A nanobody against a Penicillium aminoglycoside phosphotransferase domain protein

Our starting design is a nanobody that lays its CDR loops and part of its framework against an aminoglycoside phosphotransferase domain-containing protein from Penicillium.

Target sequence: MTKFSSIAENLPDESVREMNFLDSSFFKEPSKSLPTPAQVRALSTDIHANPQPQPVVFEECEVFVKFGPYVTVAEAQCLWMIKRTFGNEIPVPEIFGWRVDEENYVFLYMELIQGQTLQDGWNELDS

Starting design: QVQLQESGGGLVQPGGSLRLSCAASGSVGGLNIMGWYRQAPGKQREPVAISAPGDITKYAEPVKGRFTISRDNAQNKVYLQMNSLKPEDTAVYYCWLFEFDTLRGSWGQGTQVTVSS

Co-folded model of the target and the binder:
Amino acid sequence: MTKFSSIAENLPDESVREMNFLDSSFFKEPSKSLPTPAQVRALSTDIHANPQPQPVVFEECEVFVKFGPYVTVAEAQCLWMIKRTFGNEIPVPEIFGWRVDEENYVFLYMELIQGQTLQDGWNELDS
Amino acid sequence: QVQLQESGGGLVQPGGSLRLSCAASGSVGGLNIMGWYRQAPGKQREPVAISAPGDITKYAEPVKGRFTISRDNAQNKVYLQMNSLKPEDTAVYYCWLFEFDTLRGSWGQGTQVTVSS
């Protein structure tokens, strides 16, 4: 099924500061909530001292969080469109949502892929 | 951070052809997806075509059979050959790149395509 029909498929609104992709696998249970930016930052070094912090993993809820001053909502929009358009034909993580905090830092919440890295999985597919 | 530069837009009559180009510069070293989105006046940005590693290509339904995406992996360039253009193809066309190792997406500044008699 194509997701490019005339005007029915709107790109997620980039101005939204707390986006939840309710049709994603994370929100199969409607009561689930994504870790907050404060919870993410508590597990990392200060962004002001390290503007490219390592992503944070929440293993219990299986969420991978990428964040920092150079992270953009556009990245989440792209992952969303790829998955919605191509499903599993393109092996990218499922995007669950995003947050923009009071300092305008962007937090992207996505599927945690266990075992091999995303790069290793793609290399196996490409070979 | 990767920078994208589109070119090849312009004014063309219905039934005509244009070829868009996009060059990625900066530190583009890993596997990536490149593609094209477009935005018509008063509308949301919509996908047009995507080129992924392994010669995987996908097209939006309104452009299938008329548009062809291709890429030069060595130079990280992507092209969009647009044939049989229609007035409804009028839009700003944006190049897009997604890097797998960083999960970063980048947009170009856009190039205007106008199809009118």

Every structure and every effect on binding here is a computed prediction, not a measurement. Numbering is sequential along each chain, with no antibody scheme.

The binder's Trp96, Phe98 and Trp107 lie along a target helix, at Ala74, Cys78, Leu79 and Ile82. Its CDR3 also hydrogen-bonds to the target's Lys66, while CDR2 meets Phe86 and all three CDRs reach Trp122. Each variant is compared with the working design, the best so far.

Is R104K harmful or helpful? Harmful, the prediction says. The binder's Arg104, in CDR3, rests against the target's Glu75, close to the like charge of Lys66. Lysine keeps that charge, yet the variant cannot be placed reliably on the target, so the contacts leave the loss unexplained.

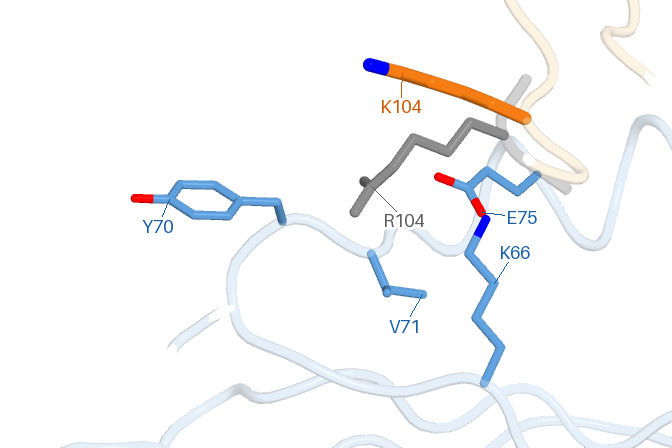
R104K near the target's Lys66 and Glu75, with the old side chain gray, the new one orange and target residues blue. Here and below, any dashes link polar atoms that lie close in one sampled model; only those that persist from model to model count as bonds in the text.

Is L103F predicted to strengthen or weaken binding? To weaken it greatly. The binder's Leu103 nestles against the target's Pro93 and Met110 while its backbone hydrogen-bonds to Lys66. The variant has no dependable docking, perhaps because a broad, rigid ring fits this spot less well than leucine.

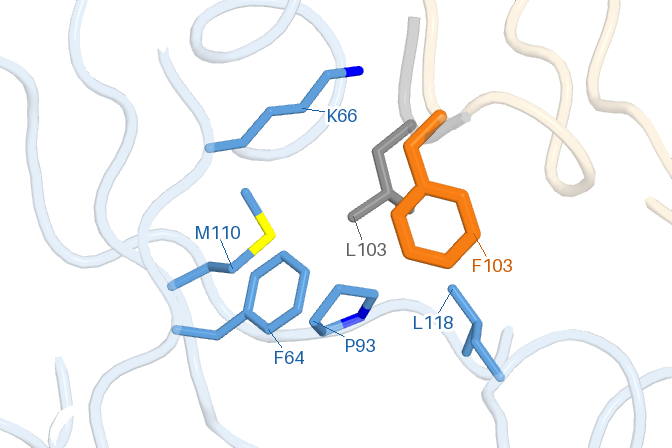
L103F, overlaid on the earlier pose, with the target's Lys66, Pro93 and Met110.

Would G105P tighten or loosen the predicted grip? Loosen it sharply. The binder's Gly105, in CDR3, only grazes the target's Thr72 and Glu75. With proline the placement becomes uncertain. Proline restricts the backbone and removes its amide hydrogen, either of which might disturb the loop.

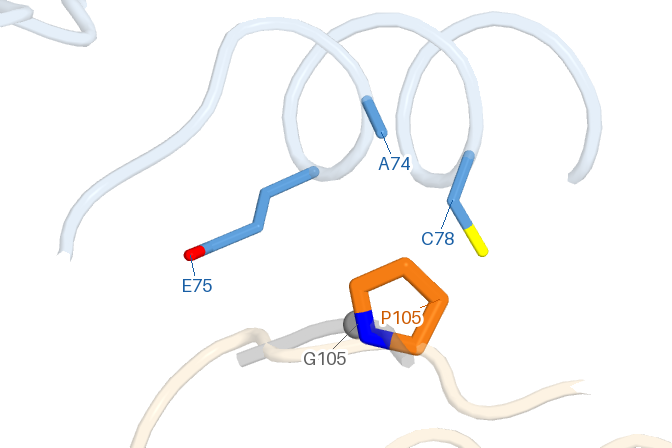
G105P beside the target's Ala74, Glu75 and Cys78.

How does G105H change predicted affinity? It probably lowers it a great deal. Glycine's faint contact again gives way to an unsettled complex. Histidine's flat, polar ring may be a poor match for the start of the target helix.

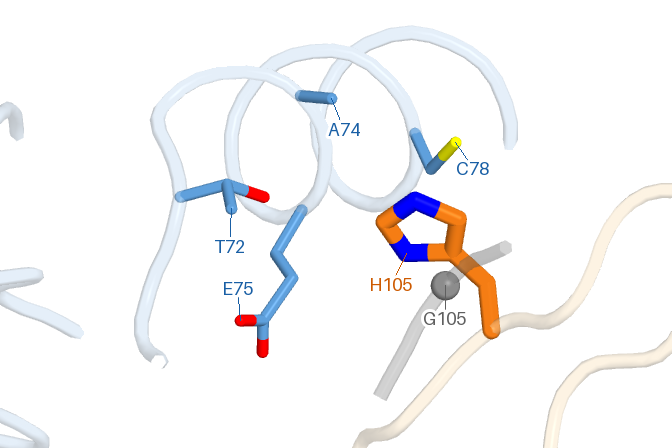
G105H with the target's Thr72, Ala74, Glu75 and Cys78.

Does I50T harm or help? It harms modelled binding. The binder's Ile50, in CDR2, leans on the target's Phe86, and the threonine variant finds no convincing position. A hydroxyl plausibly makes a poorer neighbor for that ring than hydrocarbon does.

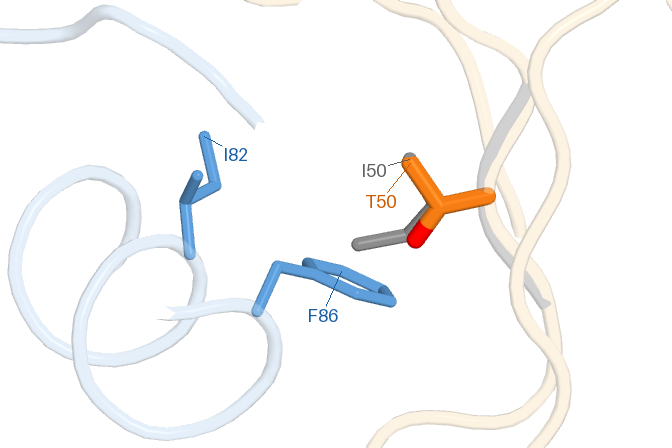
I50T, overlaid on the earlier pose, near the target's Ile82 and Phe86.

Should we expect I56M+F100V to strengthen or weaken binding? To weaken it greatly. In the binder, Ile56 of CDR2 has no steady partner, whereas Phe100 of CDR3 touches the target's Val92 and Trp122. The variant's placement is unreliable. Valine may be too short for that patch, but we cannot separate the two changes.

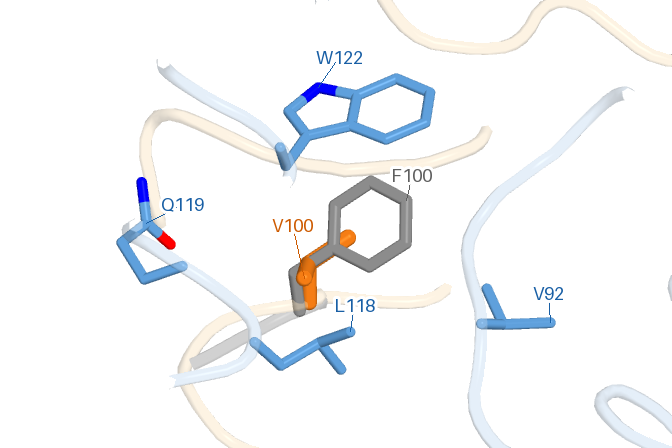
F100V, overlaid on the earlier pose, with the target's Val92 and Trp122.

Would K58L tighten or loosen the hold on the target? Loosen it considerably, by prediction. The binder's Lys58, in CDR2, lies against the target's Phe86. Leucine might seem a natural partner for a ring, yet no clear binding arrangement emerges. Lysine's reach or charged tip may matter, though the contacts do not say which.

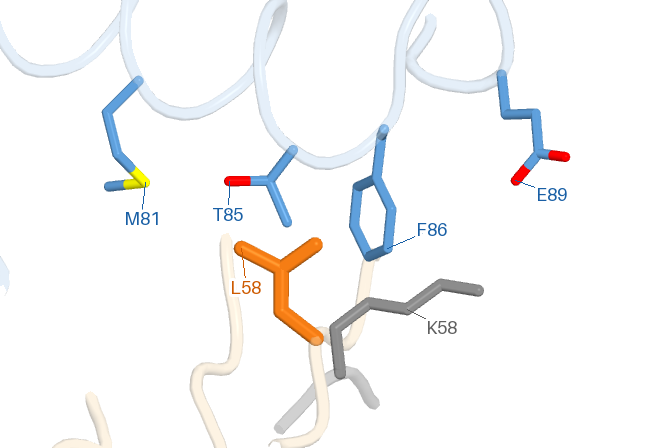
K58L beside the target's Thr85, Phe86 and Glu89.

What does R104S do to predicted affinity? It probably leaves it unchanged. Serine gives up arginine's contact with the target's Glu75 but replaces the like-charge pairing at Lys66 with a hydrogen bond. The binder's Gln44 also meets the target's Asn10. These effects may cancel, and we keep the starting design.

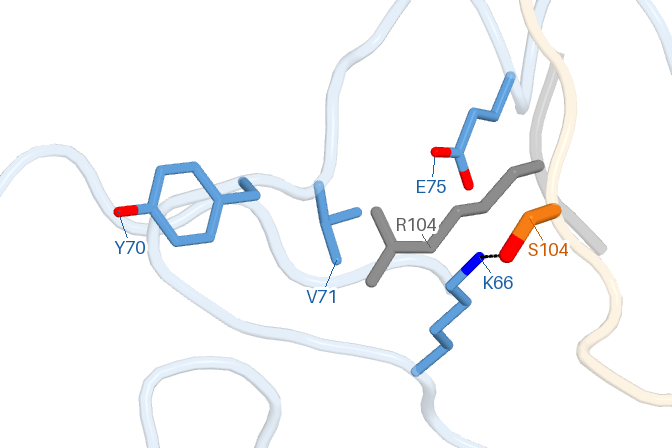
R104S with the target's Lys66 and Glu75.

Is I56R harmful or helpful? Helpful, in the model. Where isoleucine had no lasting contact, the longer arginine reaches the target's Ile90, and the whole nanobody shifts. Its Ile33 now meets Ile90 too, and its Ile50 gains Ile7 and Thr85, while its Leu31 leaves Gln119 and its Pro53 leaves Trp122. The benefit may come from this reseating as much as from arginine's own contact. This becomes the working design.

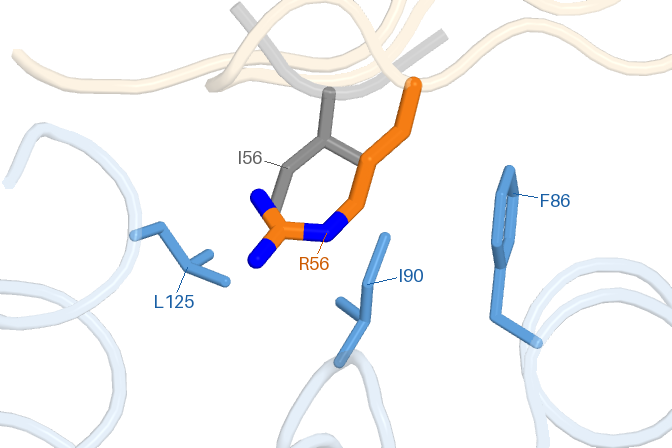
I56R near the target's Phe86, Ile90 and Leu125.

Is F100L predicted to strengthen or weaken binding? Neither; it stays about the same. The binder's Phe100 now spans the target's Ile90, Val92, Trp122 and Leu125, and leucine keeps only Trp122. A few other contacts fade too, including that of the binder's Phe98 with Val92. The ring seems dispensable, but we do not adopt this variant.

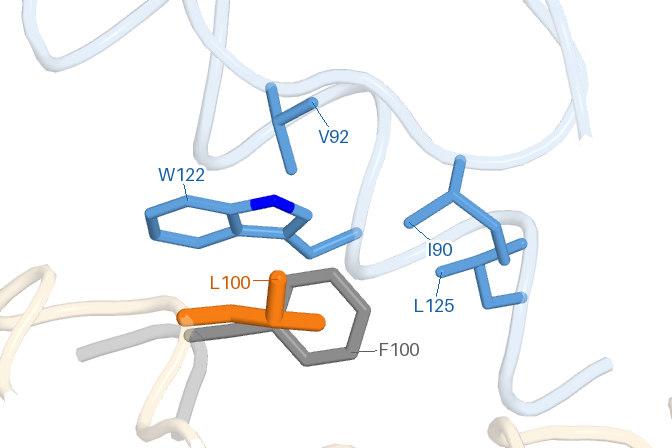
F100L among the target's Ile90, Val92, Trp122 and Leu125.

Would F100L+G105T tighten or loosen the modelled grip? Tighten it. The binder's Leu100 again keeps only Trp122, while Thr105 settles onto the target's Cys78, which glycine merely brushed. The binder's Tyr59 gains a backbone hydrogen bond with the target's Ile7, though its Thr102 loses one to Lys66. Since F100L alone is neutral, threonine likely supplies the gain, at least alongside Leu100. We carry both changes forward.

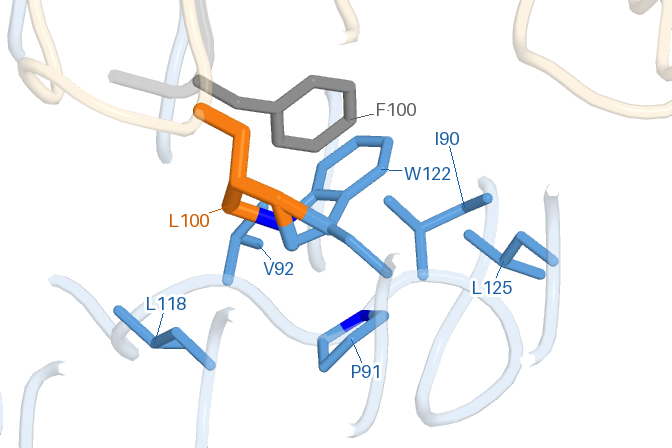
F100L with the target's Ile90, Val92, Trp122 and Leu125.

How does P53R change computed affinity? Probably very little. Like the proline it replaces in CDR2, arginine touches the target's Trp122, and it adds a salt bridge to Asp126. Meanwhile the binder's Arg56 trades a salt bridge it has formed with the target's Glu89 for contact with Leu125. One ion pair may simply offset another, so we keep proline.

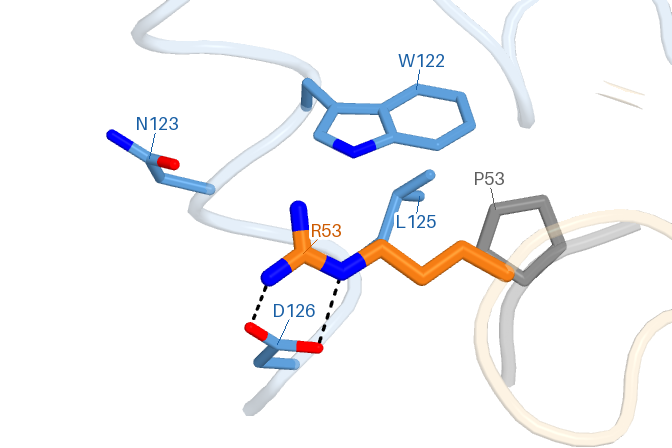
P53R near the target's Trp122, Leu125 and Asp126.

Does L31I harm or help? Neither, as far as the prediction shows. The binder's Leu31, in CDR1, touches the target's Trp122 and Asp126. Isoleucine keeps the tryptophan and lets go of the aspartate, suggesting that the latter contact counts for little. Leucine stays.

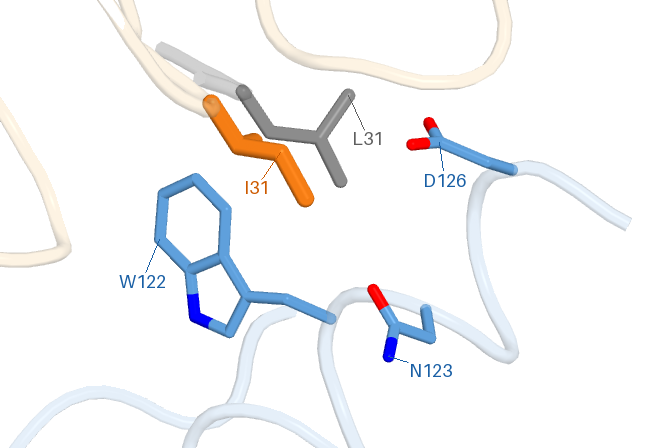
L31I beside the target's Trp122 and Asp126.

Is A52L expected to strengthen or weaken binding? To weaken it greatly. The binder's Ala52, in CDR2, sits against the target's Phe86. Leucine reaches Ile90 and Trp122 instead, and the nanobody moves: its Tyr37 loses the target's Leu11, and its Ile50 loses Ile7 and Thr85. The extra bulk seems to lever the binder out of its seat.

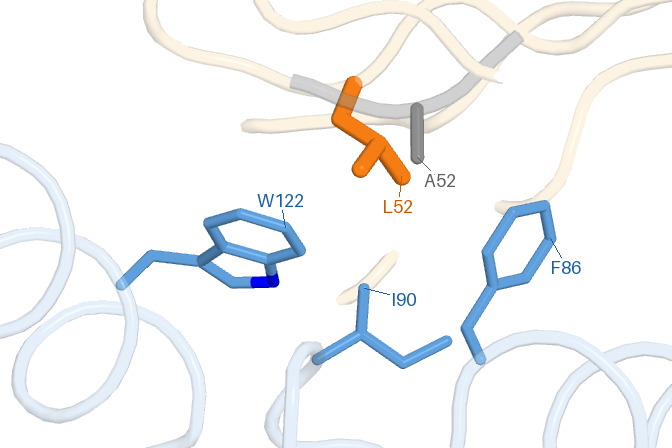
A52L with the target's Phe86, Ile90 and Trp122.

Would R56Q+Y59R tighten or loosen the predicted hold? Loosen it. Neutral glutamine cannot keep the salt bridge from the binder's Arg56 to the target's Glu89, and only skims that region. Also in CDR2, Arg59 loses the backbone hydrogen bond that Tyr59 makes with the target's Ile7. Either loss could contribute, and this pair does not tell them apart.

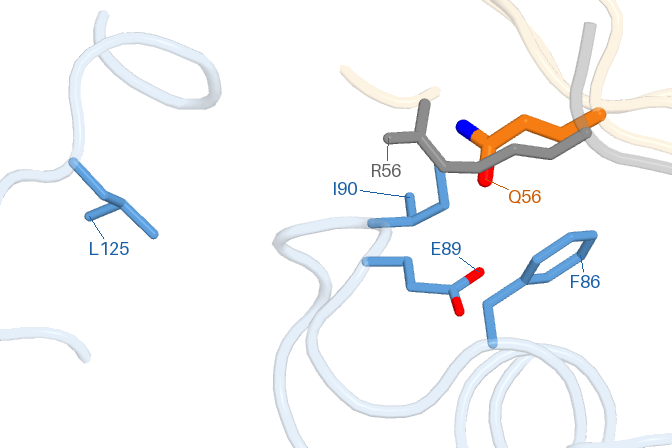
R56Q near the target's Phe86, Glu89 and Ile90.

What does I33V+I50P do to predicted affinity? It probably leaves it where it is. In CDR1, valine keeps the target's Ile82 but loses Trp122. In CDR2, proline keeps Ile7, Met81 and Phe86 but loses Thr85. The binder's Ala52 gains Ile90 and its Arg56 gains Phe86, perhaps compensating. Both replacements are nonpolar, which may explain the tolerance, but neither is carried forward.

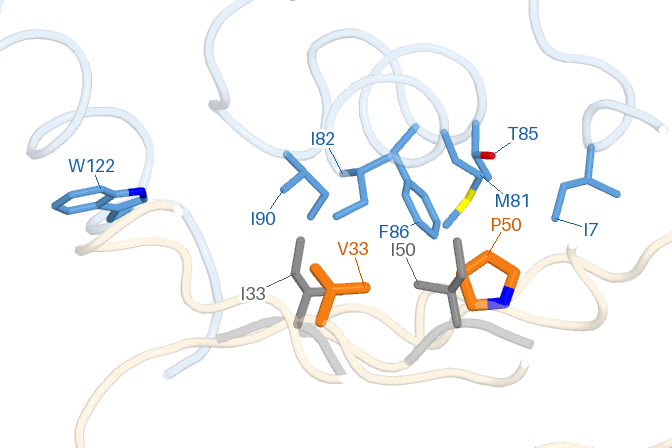
I33V+I50P with the target's Ile7, Met81, Ile82, Phe86 and Trp122.

Is Y59D harmful or helpful? Neither, according to the model. Aspartate loses the backbone hydrogen bond from the binder's Tyr59 to the target's Ile7 and sits only lightly against Ser6 and Ile7. That bond thus seems expendable, which casts suspicion on R56Q in the earlier pair, although Arg59 could carry its own cost. We keep tyrosine.

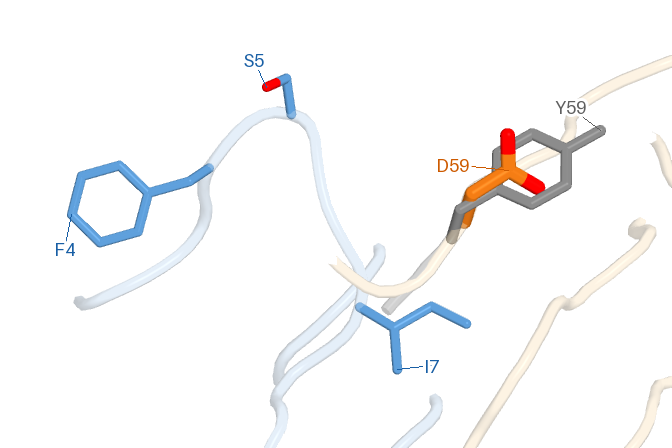
Y59D beside the target's Phe4, Ser5 and Ile7.

Is T105L predicted to strengthen or weaken binding? To strengthen it greatly. The binder's Thr105 rests on the target's Cys78 alone, whereas leucine covers Ala74, Glu75 and Cys78 and makes a backbone hydrogen bond to Glu75. Elsewhere the binder's Pro53 gains Leu125, its Arg56 gains Phe86 and its Lys58 gains Ile7, while its Leu31 leaves Asp126. A flexible aliphatic side chain appears to fit this helix face in a way that proline and histidine do not. We adopt the change.

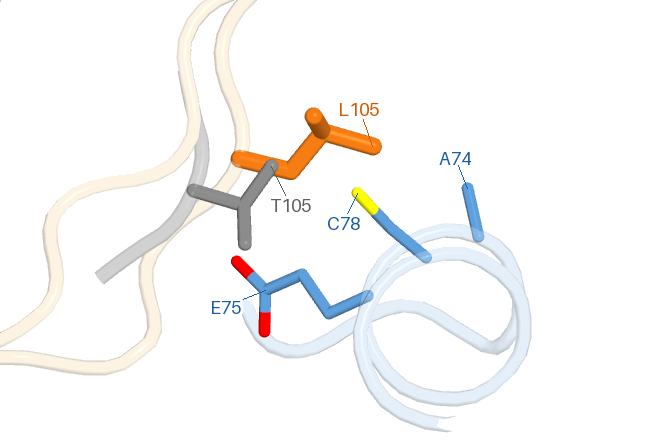
T105L against the target's Ala74, Glu75 and Cys78.

That variant is the best overall. It differs from the start by I56R+F100L+G105L, has a confidently modelled interface and is predicted to bind far better.

Final design: QVQLQESGGGLVQPGGSLRLSCAASGSVGGLNIMGWYRQAPGKQREPVAISAPGDRTKYAEPVKGRFTISRDNAQNKVYLQMNSLKPEDTAVYYCWLFELDTLRLSWGQGTQVTVSS

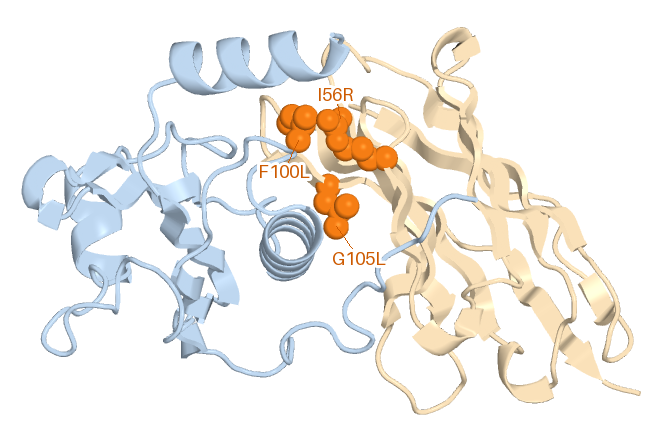
The final complex, with the target pale blue, the binder pale orange and the side chains that differ from the start as orange spheres.

So what does this target want from a binder? The predictions favor nonpolar cover along its helix from Ala74 to Phe86. Leucine at binder position 105 gives the largest gain, next to Trp96 and Phe98, which lie on the same helix but are never varied here. At 103 they favor leucine, fitted against the target's Pro93 and Met110 with its backbone bonded to Lys66.

In CDR2 they favor a nonpolar residue at 50, a small one at 52 and lysine at 58, all gathered around the target's Phe86, plus arginine at 56, within reach of Glu89. Near the target's Trp122 there is more freedom: the binder can have leucine or phenylalanine at 100, leucine or isoleucine at 31, and proline or arginine at 53.

The predictions argue against proline or histidine at binder position 105, phenylalanine at 103, lysine at 104, threonine at 50 and leucine at 52 or 58, and against the pairs I56M+F100V and R56Q+Y59R. They favor added bulk where it extends contact along the target helix while keeping the rest of the nanobody seated.